A long, positively charged arginine stands out among the largely hydrophobic strands of this site. The target is the outer membrane insertion C-signal protein from Cyclobacteriaceae, possibly just one domain of it, and the binder is an 89-residue minibinder with three helices. All structures and outcomes here are computed, with no assay behind them.

Target sequence: MKKIILFSLTLFFMVTLESQAQISAGVYRLSSATFAAIGTDPDNQMFGEARVSTGRNVGIEGTFGYNFVRRDEVNFYSGFHLGTEGGNNGFYLGVPLGVLVKPFATKNFGFLMEASPIFPNERRNFFRAGIGLKYTFR

Starting binder: DDEEEEEKKHREIFIKMVKLAIFVKFGDDGGVSTSELYKLLIEIMELLLEVIKEEEEDEDEDEDEKEIDEILIQALKPIIKEFKAKRNQ

Structure prediction before any mutation:
């Protein structure tokens, strides 16, 4: 019993050390919505992001990204969105295709371009597209 | 009609990004020049710039959204210029 507890604490501590991965923050204008976002390092093969929209109702979106191309100047990703439009208006799924442009030598600053088909449960499907700024704290 | 026209622009952007993604991922085998890659990126960036400028001129947009749109526009301009320079190399 005590050895299992110690092993579990050791594993938890190691996981928390690995979770010191860099944090990103961003502001995106996607179609008519403005999002503020916090996420993991966008240069990882897989990354995650939590987004809050500031429109008429506060919306929440989780975005998972997979970088299928990673280059010094540019990353290309796809993945999925799962979000809500606020006001208990149901949820939506989405499939992003995005480009993160890293034009400067430090690679902390990125310019986001993203387009997504969006599949809401309570209204017509539509395409969302826009741009944003992202900064990765290293 | 206005909504359908804006939806067509967003769909066009998505299709161009799909074409670019395929081009970048599978075109390194001698079919894709770096100049063509930057040309496509510039086209997408300029189309997105047009979209956000149209939204900035919308009277329904509040002051905070206008400030964010202007920041994004001003950030995008030098990036386009940099890629135009790289296209010519």
């Amino acid at each position: 019993m005590k050895k299992i507890i110690l092993f579990s604490l050791t594993l938890f501590f190691m996981v928390t050390l690995e979770s010191q991965a860099q944090i990103s923050a961003g502001v995106y204008r996607l179609s008519s919505a403005t999002f503020a976002a916090i996420g993991t390092d966008p240069d990882n093969q897989m990354f995650g992001e939590a987004r809050v929209s500031t429109g008429r109702n506060v919306g929440i979106e989780g975005t998972f990204g997979y970088n299928f191309v990673r280059r010094d100047e540019v990353n290309f990703y796809s993945g999925f969105h799962l979000g809500t439009e606020g006001g208990n208006n149901g949820f939506y799924l989405g499939v992003p295709l995005g480009v993160l442009v890293k034009p400067f030598a430090t690679k902390n600053f990125g310019f986001l371009m993203e387009a997504s088909p969006i599949f809401p449960n309570e209204r017509r499907n539509f395409f969302r597209a826009g741009i944003g700024l992202k900064y990765t704290f290293r | 009609d206005d909504e359908e026209e804006e939806e067509k622009k967003h769909r066009e952007i998505f299709i161009k990004m799909v074409k670019l993604a395929i081009f970048v991922k599978f075109g390194d085998d001698g079919g894709v020049s770096t100049s063509e890659l930057y040309k496509l990126l510039i086209e997408i960036m300029e189309l997105l710039l047009e979209v956000i400028k149209e939204e900035e001129e919308d009277e329904d947009e509040d002051e905070d959204e206008k400030e964010i749109d202007e920041i994004l526009i001003q950030a995008l301009k030098p990036i386009i210029k940099e890629f135009k320079a790289k296209r010519n190399q």

The arginine is target R29, which forms salt bridges with binder E55, E61, E65 and D69. Binder helix 1 runs across target F127, A129, L97 and F76, helix 2 covers M113 and I131, and helix 3 reaches L133 and F111. Each step mutates the baseline, the best design so far, and is compared with it.

## Step 1: positions 14 and 38

F14L with Y38R is predicted to bind worse, so the starting design remains the baseline. In helix 1, F14 lays its ring against target L97, A115, P117 and F127, while Y38 in helix 2 hydrogen-bonds to target E73. The variant has no reliable pose from which to read new contacts. Leucine may cover the hydrophobic patch less well, but either mutation could be responsible.

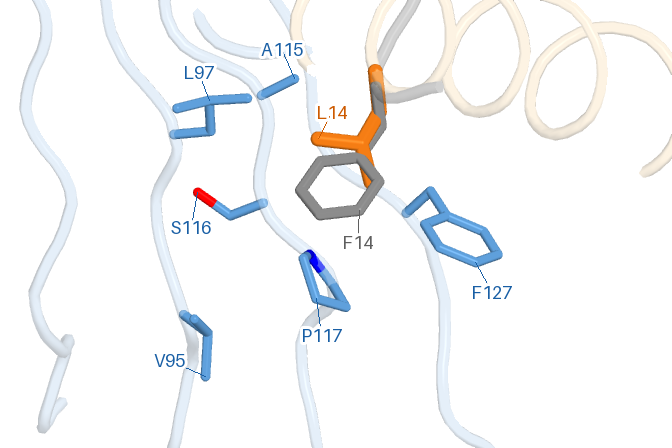
F14L beside target L97, A115, P117 and F127, with the old side chain gray, the new one orange and target residues blue. Dashes in these pictures mark polar contacts in a single prediction; the text follows the consensus of the predictions, so the two can differ.

## Step 2: positions 14, 55, 65 and 72

F14Y, E55Q, E65D and L72Y together give a predicted gain and form the new baseline. Y14 keeps the phenylalanine's contacts and adds target S116. Q55 trades a salt bridge with target R29 for a hydrogen bond to the S31 backbone. The shorter D65 still pairs with R29 and also hydrogen-bonds to target T34. Y72 retains the leucine's packing against target R29, I131, G132 and L133 and adds a hydrogen bond to the V27 backbone. These polar additions may outweigh losses elsewhere, including the Y38 hydrogen bond, though no single mutation can be credited.

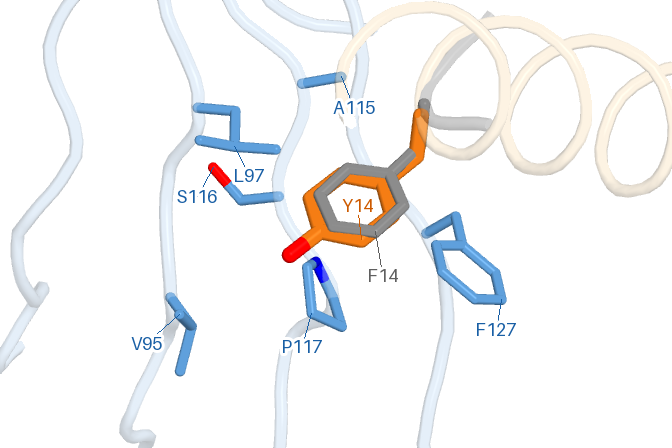
F14Y among target L97, A115, S116, P117 and F127.

## Step 3: positions 10 and 21

H10W and A21V, both in helix 1, are expected to reduce affinity sharply and are discarded. W10 still lies against target S31, F127 and A129, but the histidine's hydrogen bond to the F127 backbone gives way to one with S31. V21 adds target L97 to the alanine's contact with F68. The lost backbone bond or the extra bulk may cost more than the new contacts return.

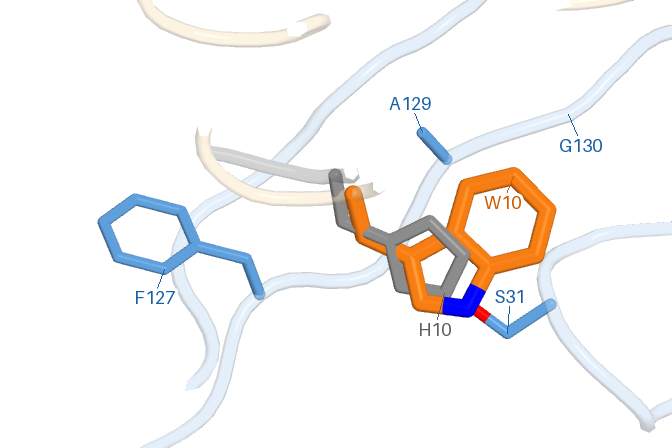
H10W next to target S31, F127 and A129.

## Step 4: positions 65 and 72

Predicted affinity is lower with D65T and Y72V in helix 3, and the baseline stands. Neutral T65 loses the salt bridge to target R29 and the hydrogen bond to T34. V72 only grazes target V27 and L133, where tyrosine made a hydrogen bond and packed broadly. Binder I13, M17 and M45 also shed contacts. Both new side chains seem too short to do the work of the old ones.

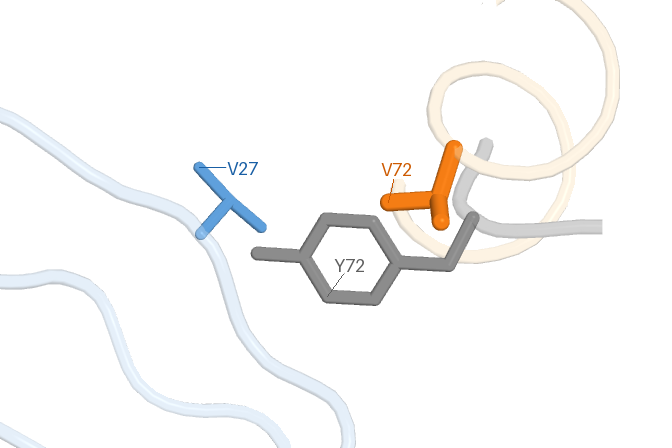
Y72V near target V27, with the old binder overlaid on the new pose.

## Step 5: positions 14 and 20

Y14R with L20I brings a large predicted loss, and neither is kept. Y14 covers the patch around target L97, P117 and F127, and L20 rests on target F76. The variant cannot be placed with confidence. A charge on that hydrophobic patch is a plausible cause, although isoleucine's branching near the backbone could also disturb helix 1.

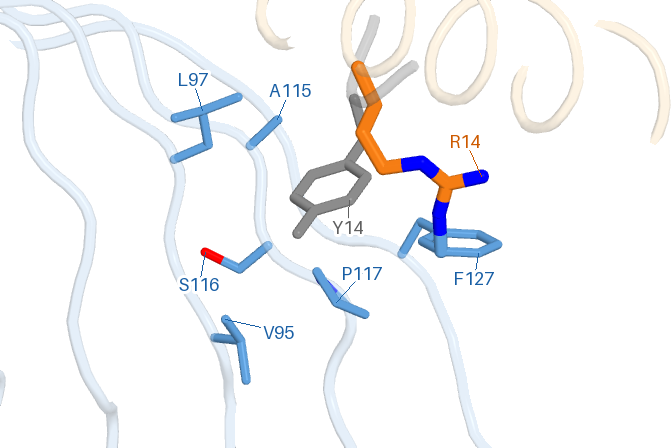
Y14R with target L97, A115, P117 and F127.

## Step 6: positions 72 and 79

Y72L and I79A are predicted to be harmless, but with no gain the baseline stays. L72 gives up the hydrogen bond to target V27 while still packing against R29, I131, G132 and L133. A79 touches target F111 as isoleucine did, and binder Y38 and K25 regain hydrogen bonds. Coverage at position 72 appears to matter more than the tyrosine's hydroxyl.

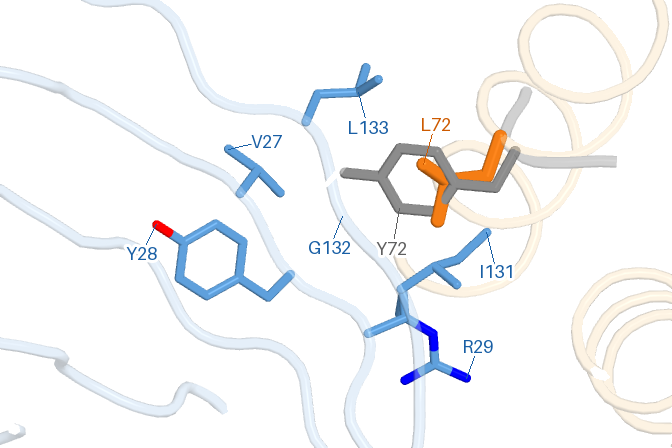
Y72L among target V27, R29, I131 and L133.

## Step 7: positions 37, 41, 55 and 68

The combination of L37V, L41V, Q55D and I68V is predicted to bind much worse and is dropped. Position 37 has no stable target contact before or after, and V41 loses the leucine's faint touch on target V99 and M113. D55 no longer hydrogen-bonds to the target S31 backbone, while V68 still meets R29. These modest changes do not fully explain so large a loss; the smaller side chains may also loosen the binder's own core.

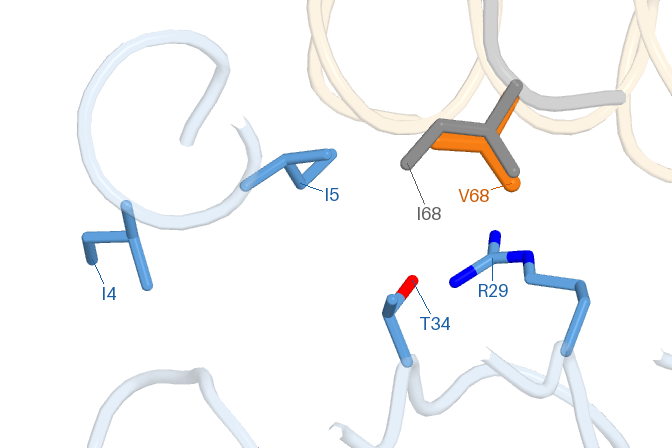
I68V near target R29 and T34.

## Step 8: positions 13 and 17

I13W and M17N are predicted to be very harmful, leaving the baseline as it is. I13 sits against target A129, and M17 stretches over target L97, M113, E114 and A115. No dependable pose emerges for the variant. Tryptophan may crowd the first spot, and short, polar asparagine is probably a poor match for the mostly hydrophobic second one.

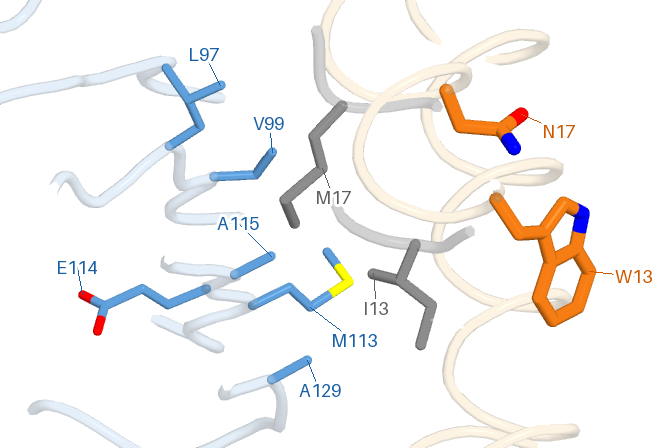
M17N and I13W with target L97, M113, A115 and A129.

## Step 9: positions 17, 39, 48 and 75

Predicted affinity is essentially unchanged by M17L, K39R, L48I and A75F, which are not carried forward. Of the methionine's partners, L17 keeps only target L97. I48 preserves contact with target M113, G130 and I131, F75 reaches target L133 where alanine met F111, and position 39 stays off the interface. Binder E7 lets go of the target while A21 and K25 gain contacts. Hydrophobic replacements seem tolerable here, though gains and losses could be cancelling.

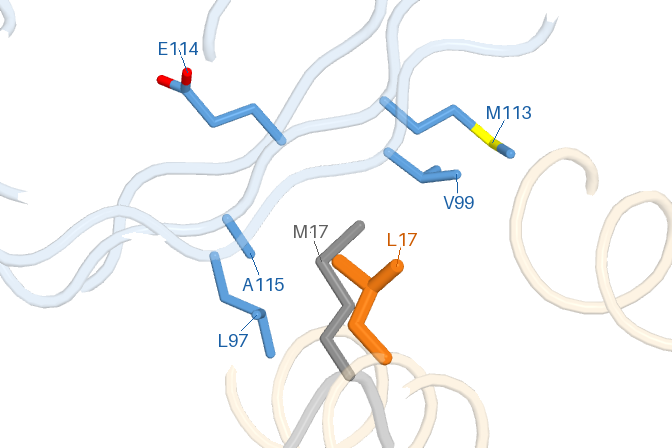
M17L beside target L97, M113, E114 and A115.

## Step 10: positions 18 and 72

V18S with Y72F is predicted to be neutral, so the baseline holds. S18 only brushes target L97, which valine packed against. F72 cannot hydrogen-bond to target V27, but its ring touches that residue and still covers R29, I131, G132 and L133. As in step 6, the hydroxyl looks dispensable when the packing survives.

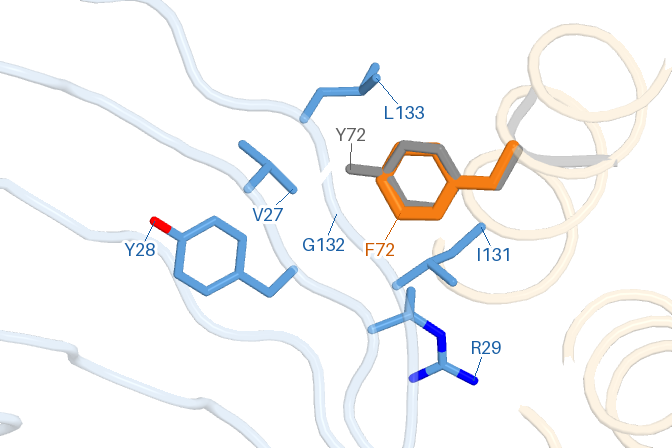
Y72F against target V27, R29, I131 and L133.

## Step 11: positions 44, 48, 69 and 86

A large predicted loss follows I44M, L48S, D69R and K86Y, and all are set aside. In the baseline, I44 skims target M113, L48 covers M113, G130 and I131, and D69 and K86 form salt bridges with target R29 and E73, respectively. The variant's pose is too uncertain to read. Likely liabilities include removing a hydrophobic side chain at 48, placing a positive charge beside R29 and losing the partner of E73.

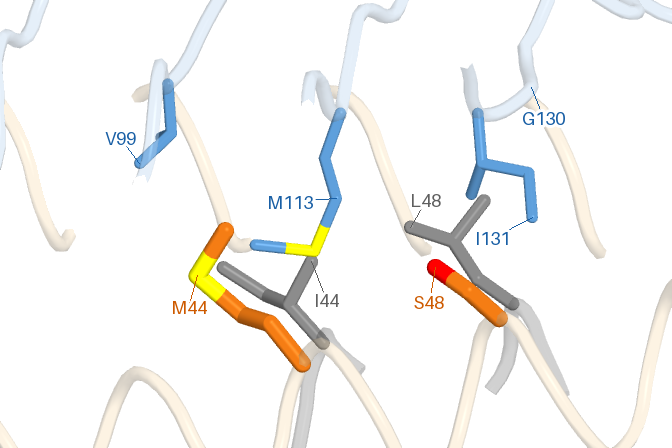
L48S and I44M near target V99, M113, G130 and I131.

## Step 12: positions 10 and 13

With H10I and I13M, predicted affinity is far lower, and the baseline is retained. H10 contacts target S31, F127 and A129, and I13 also leans on A129. The new arrangement is unresolved, but isoleucine cannot supply the histidine's hydrogen bond to the F127 backbone. That echoes step 3, although I13M may share the blame.

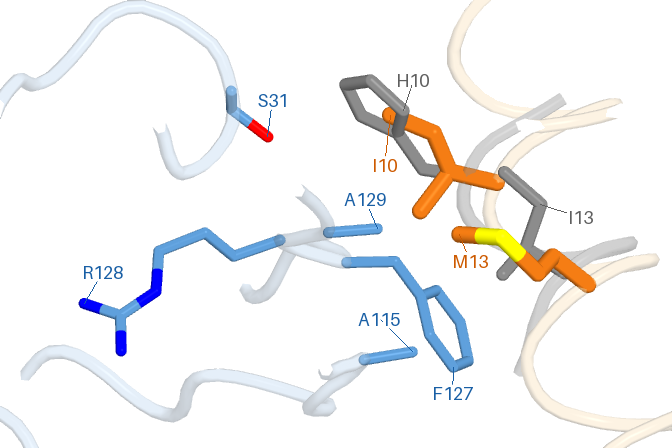
H10I and I13M by target S31, F127 and A129.

## Step 13: positions 7 and 41

E7Q and L41M are expected to enhance affinity, and both enter the baseline. In helix 1, Q7 keeps the glutamate's packing against target F126 and F127 and its hydrogen bond to the F127 backbone. In helix 2, M41 settles against target V99, which leucine hardly reached. Binder D64 also picks up target K3. Removing a charge beside aromatic rings and extending a hydrophobic side chain could each contribute.

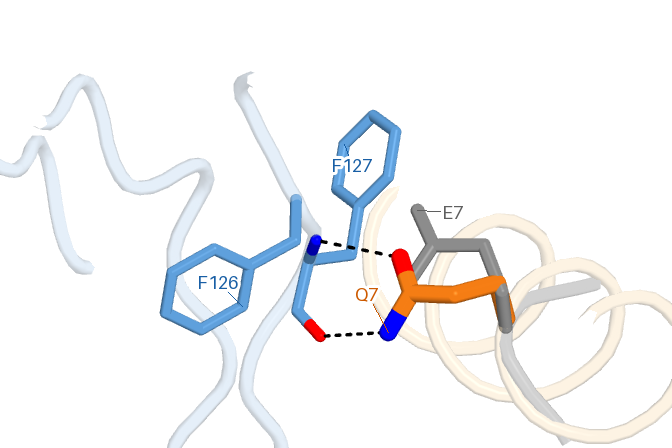
E7Q alongside target F126 and F127.

## Step 14: positions 11, 52, 72 and 75

R11K, I52E, Y72S and A75E are predicted to bind far worse as a set and are left behind. In the baseline, R11 lies along target F127, I52 meets I131, Y72 spans the surface from V27 to L133, and A75 lightly touches F111. The variant finds no trustworthy pose. Glutamates facing hydrophobic residues, plus a serine too small to replace the ring, plausibly undermine this side of the interface.

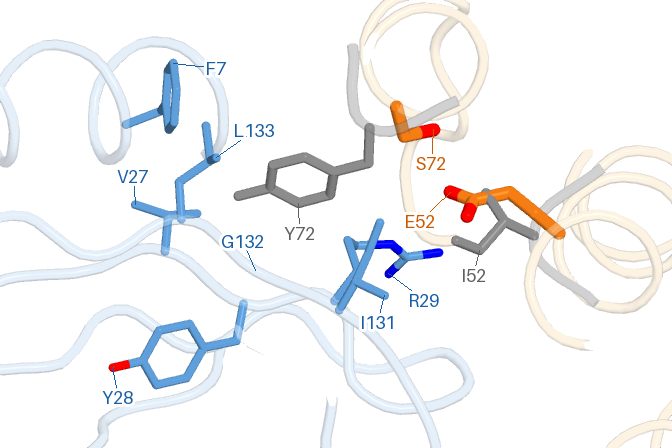
Y72S and I52E near target V27, R29, I131 and L133, with the variant overlaid on the earlier design's pose.

## Step 15: positions 4 and 37

E4D with L37Y is predicted to be helpful and becomes the baseline. Position 4, in a loop, makes no lasting target contact with either residue. In helix 2, Y37 reaches target F76, which neither leucine nor the valine of step 7 did. This aromatic contact is the likelier explanation, though the mutations are not tested separately.

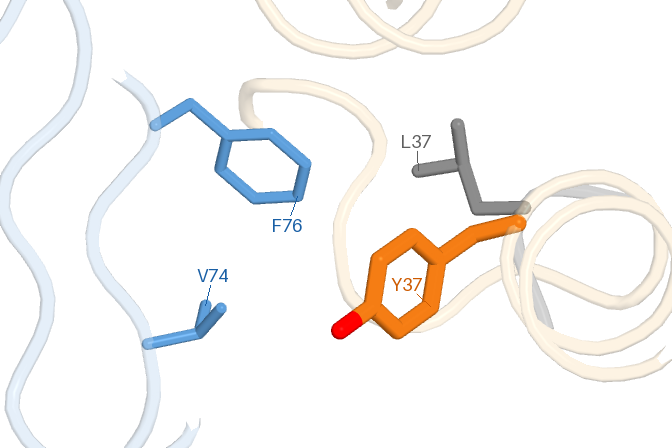
L37Y near target V74 and F76.

## Step 16: positions 10, 48, 61 and 69

H10F, L48W, E61Q and D69Q produce a steep predicted loss and are not adopted. F10 keeps the histidine's packing but loses its hydrogen bonds to target S31 and the F127 backbone. W48 adds target E114 to the leucine's contacts, while binder I13, M17 and I68 lose contacts, perhaps through crowding. Q61 and Q69 scarcely reach target R29, with which both acids formed salt bridges. The extra bulk apparently does not make up for the missing polar interactions.

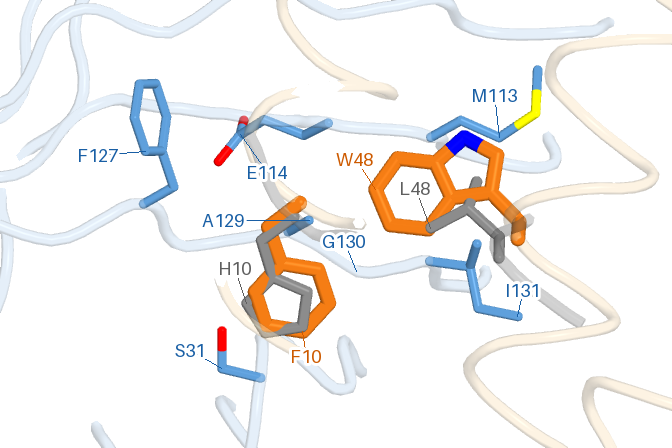
L48W and H10F with target S31, M113, F127, A129 and I131.

## Step 17: positions 48 and 64

L48I and D64L make no real difference to predicted affinity, so the baseline is unchanged. I48 holds target M113 and I131 but no longer reaches A129 or G130. Position 64 has no persistent target contact before or after. Along with step 9, this suggests that a medium-sized hydrophobic side chain suffices at 48.

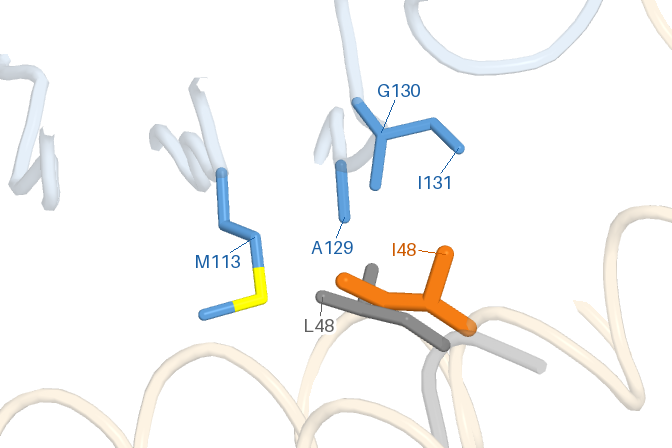
L48I over target M113, A129, G130 and I131.

## Step 18: positions 6 and 21

The variant with E6I and A21G is predicted to bind about as well as the baseline, which it does not replace. Position 6 stays clear of the target. G21 has only a glancing contact with target F68, where alanine packed, while binder K25 gains a hydrogen bond to the F68 backbone and touches V69. Those gains may offset the missing methyl group.

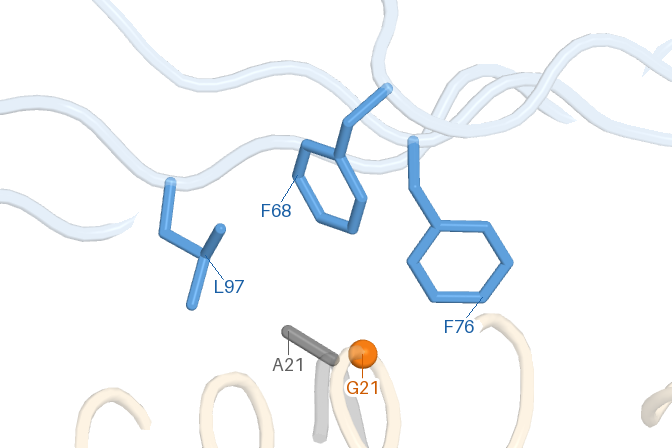
A21G near target F68, F76 and L97.

## What this target wants

The best design comes from step 15 and carries E4D, E7Q, F14Y, L37Y, L41M, E55Q, E65D and L72Y. It is predicted to bind far better than the start, with a confidently modelled interface.

Final binder: DDEDEEQKKHREIYIKMVKLAIFVKFGDDGGVSTSEYYKLMIEIMELLLEVIKEQEEDEDEDEDDKEIDEIYIQALKPIIKEFKAKRNQ

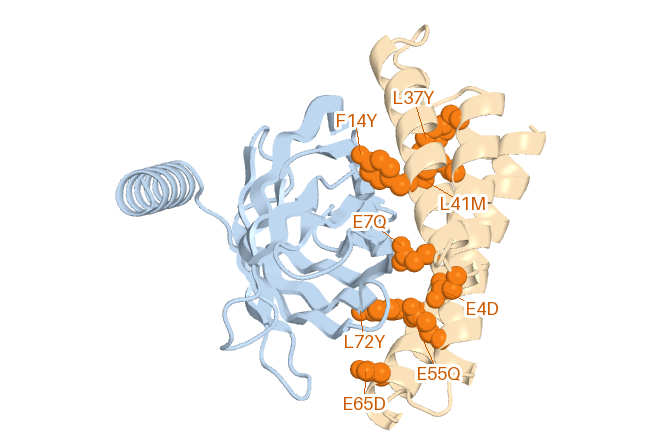
The whole final complex, with the target pale blue, the binder pale orange and side chains that differ from the start as orange spheres.

Because mutations always come in groups, these preferences are inferences. On helix 1, the predictions favor histidine at 10, hydrogen-bonded to the target F127 backbone; every variant replacing it has much lower predicted affinity. They also favor glutamine at 7, an aromatic ring at 14 over target L97, P117 and F127, isoleucine at 13, and methionine or leucine at 17.

On helix 2, the predictions favor side chains that reach the target's hydrophobic strands: tyrosine at 37 for F76, methionine at 41 for V99, leucine or isoleucine at 48 for M113, and isoleucine at 52 for I131. Around target R29, they favor acids at binder 61, 65 and 69, with glutamine at 55 hydrogen-bonding to nearby S31. Position 72 is best served by tyrosine, phenylalanine or leucine, large enough to span target R29 to L133.

Binder positions 18, 21 and 79 appear to tolerate smaller residues. The changes to avoid, by these predictions, are charged or small polar residues at 14, 17, 48, 52 and 72, tryptophan at 10, 13 or 48, and neutralizing or reversing the acids at 61, 65 and 69.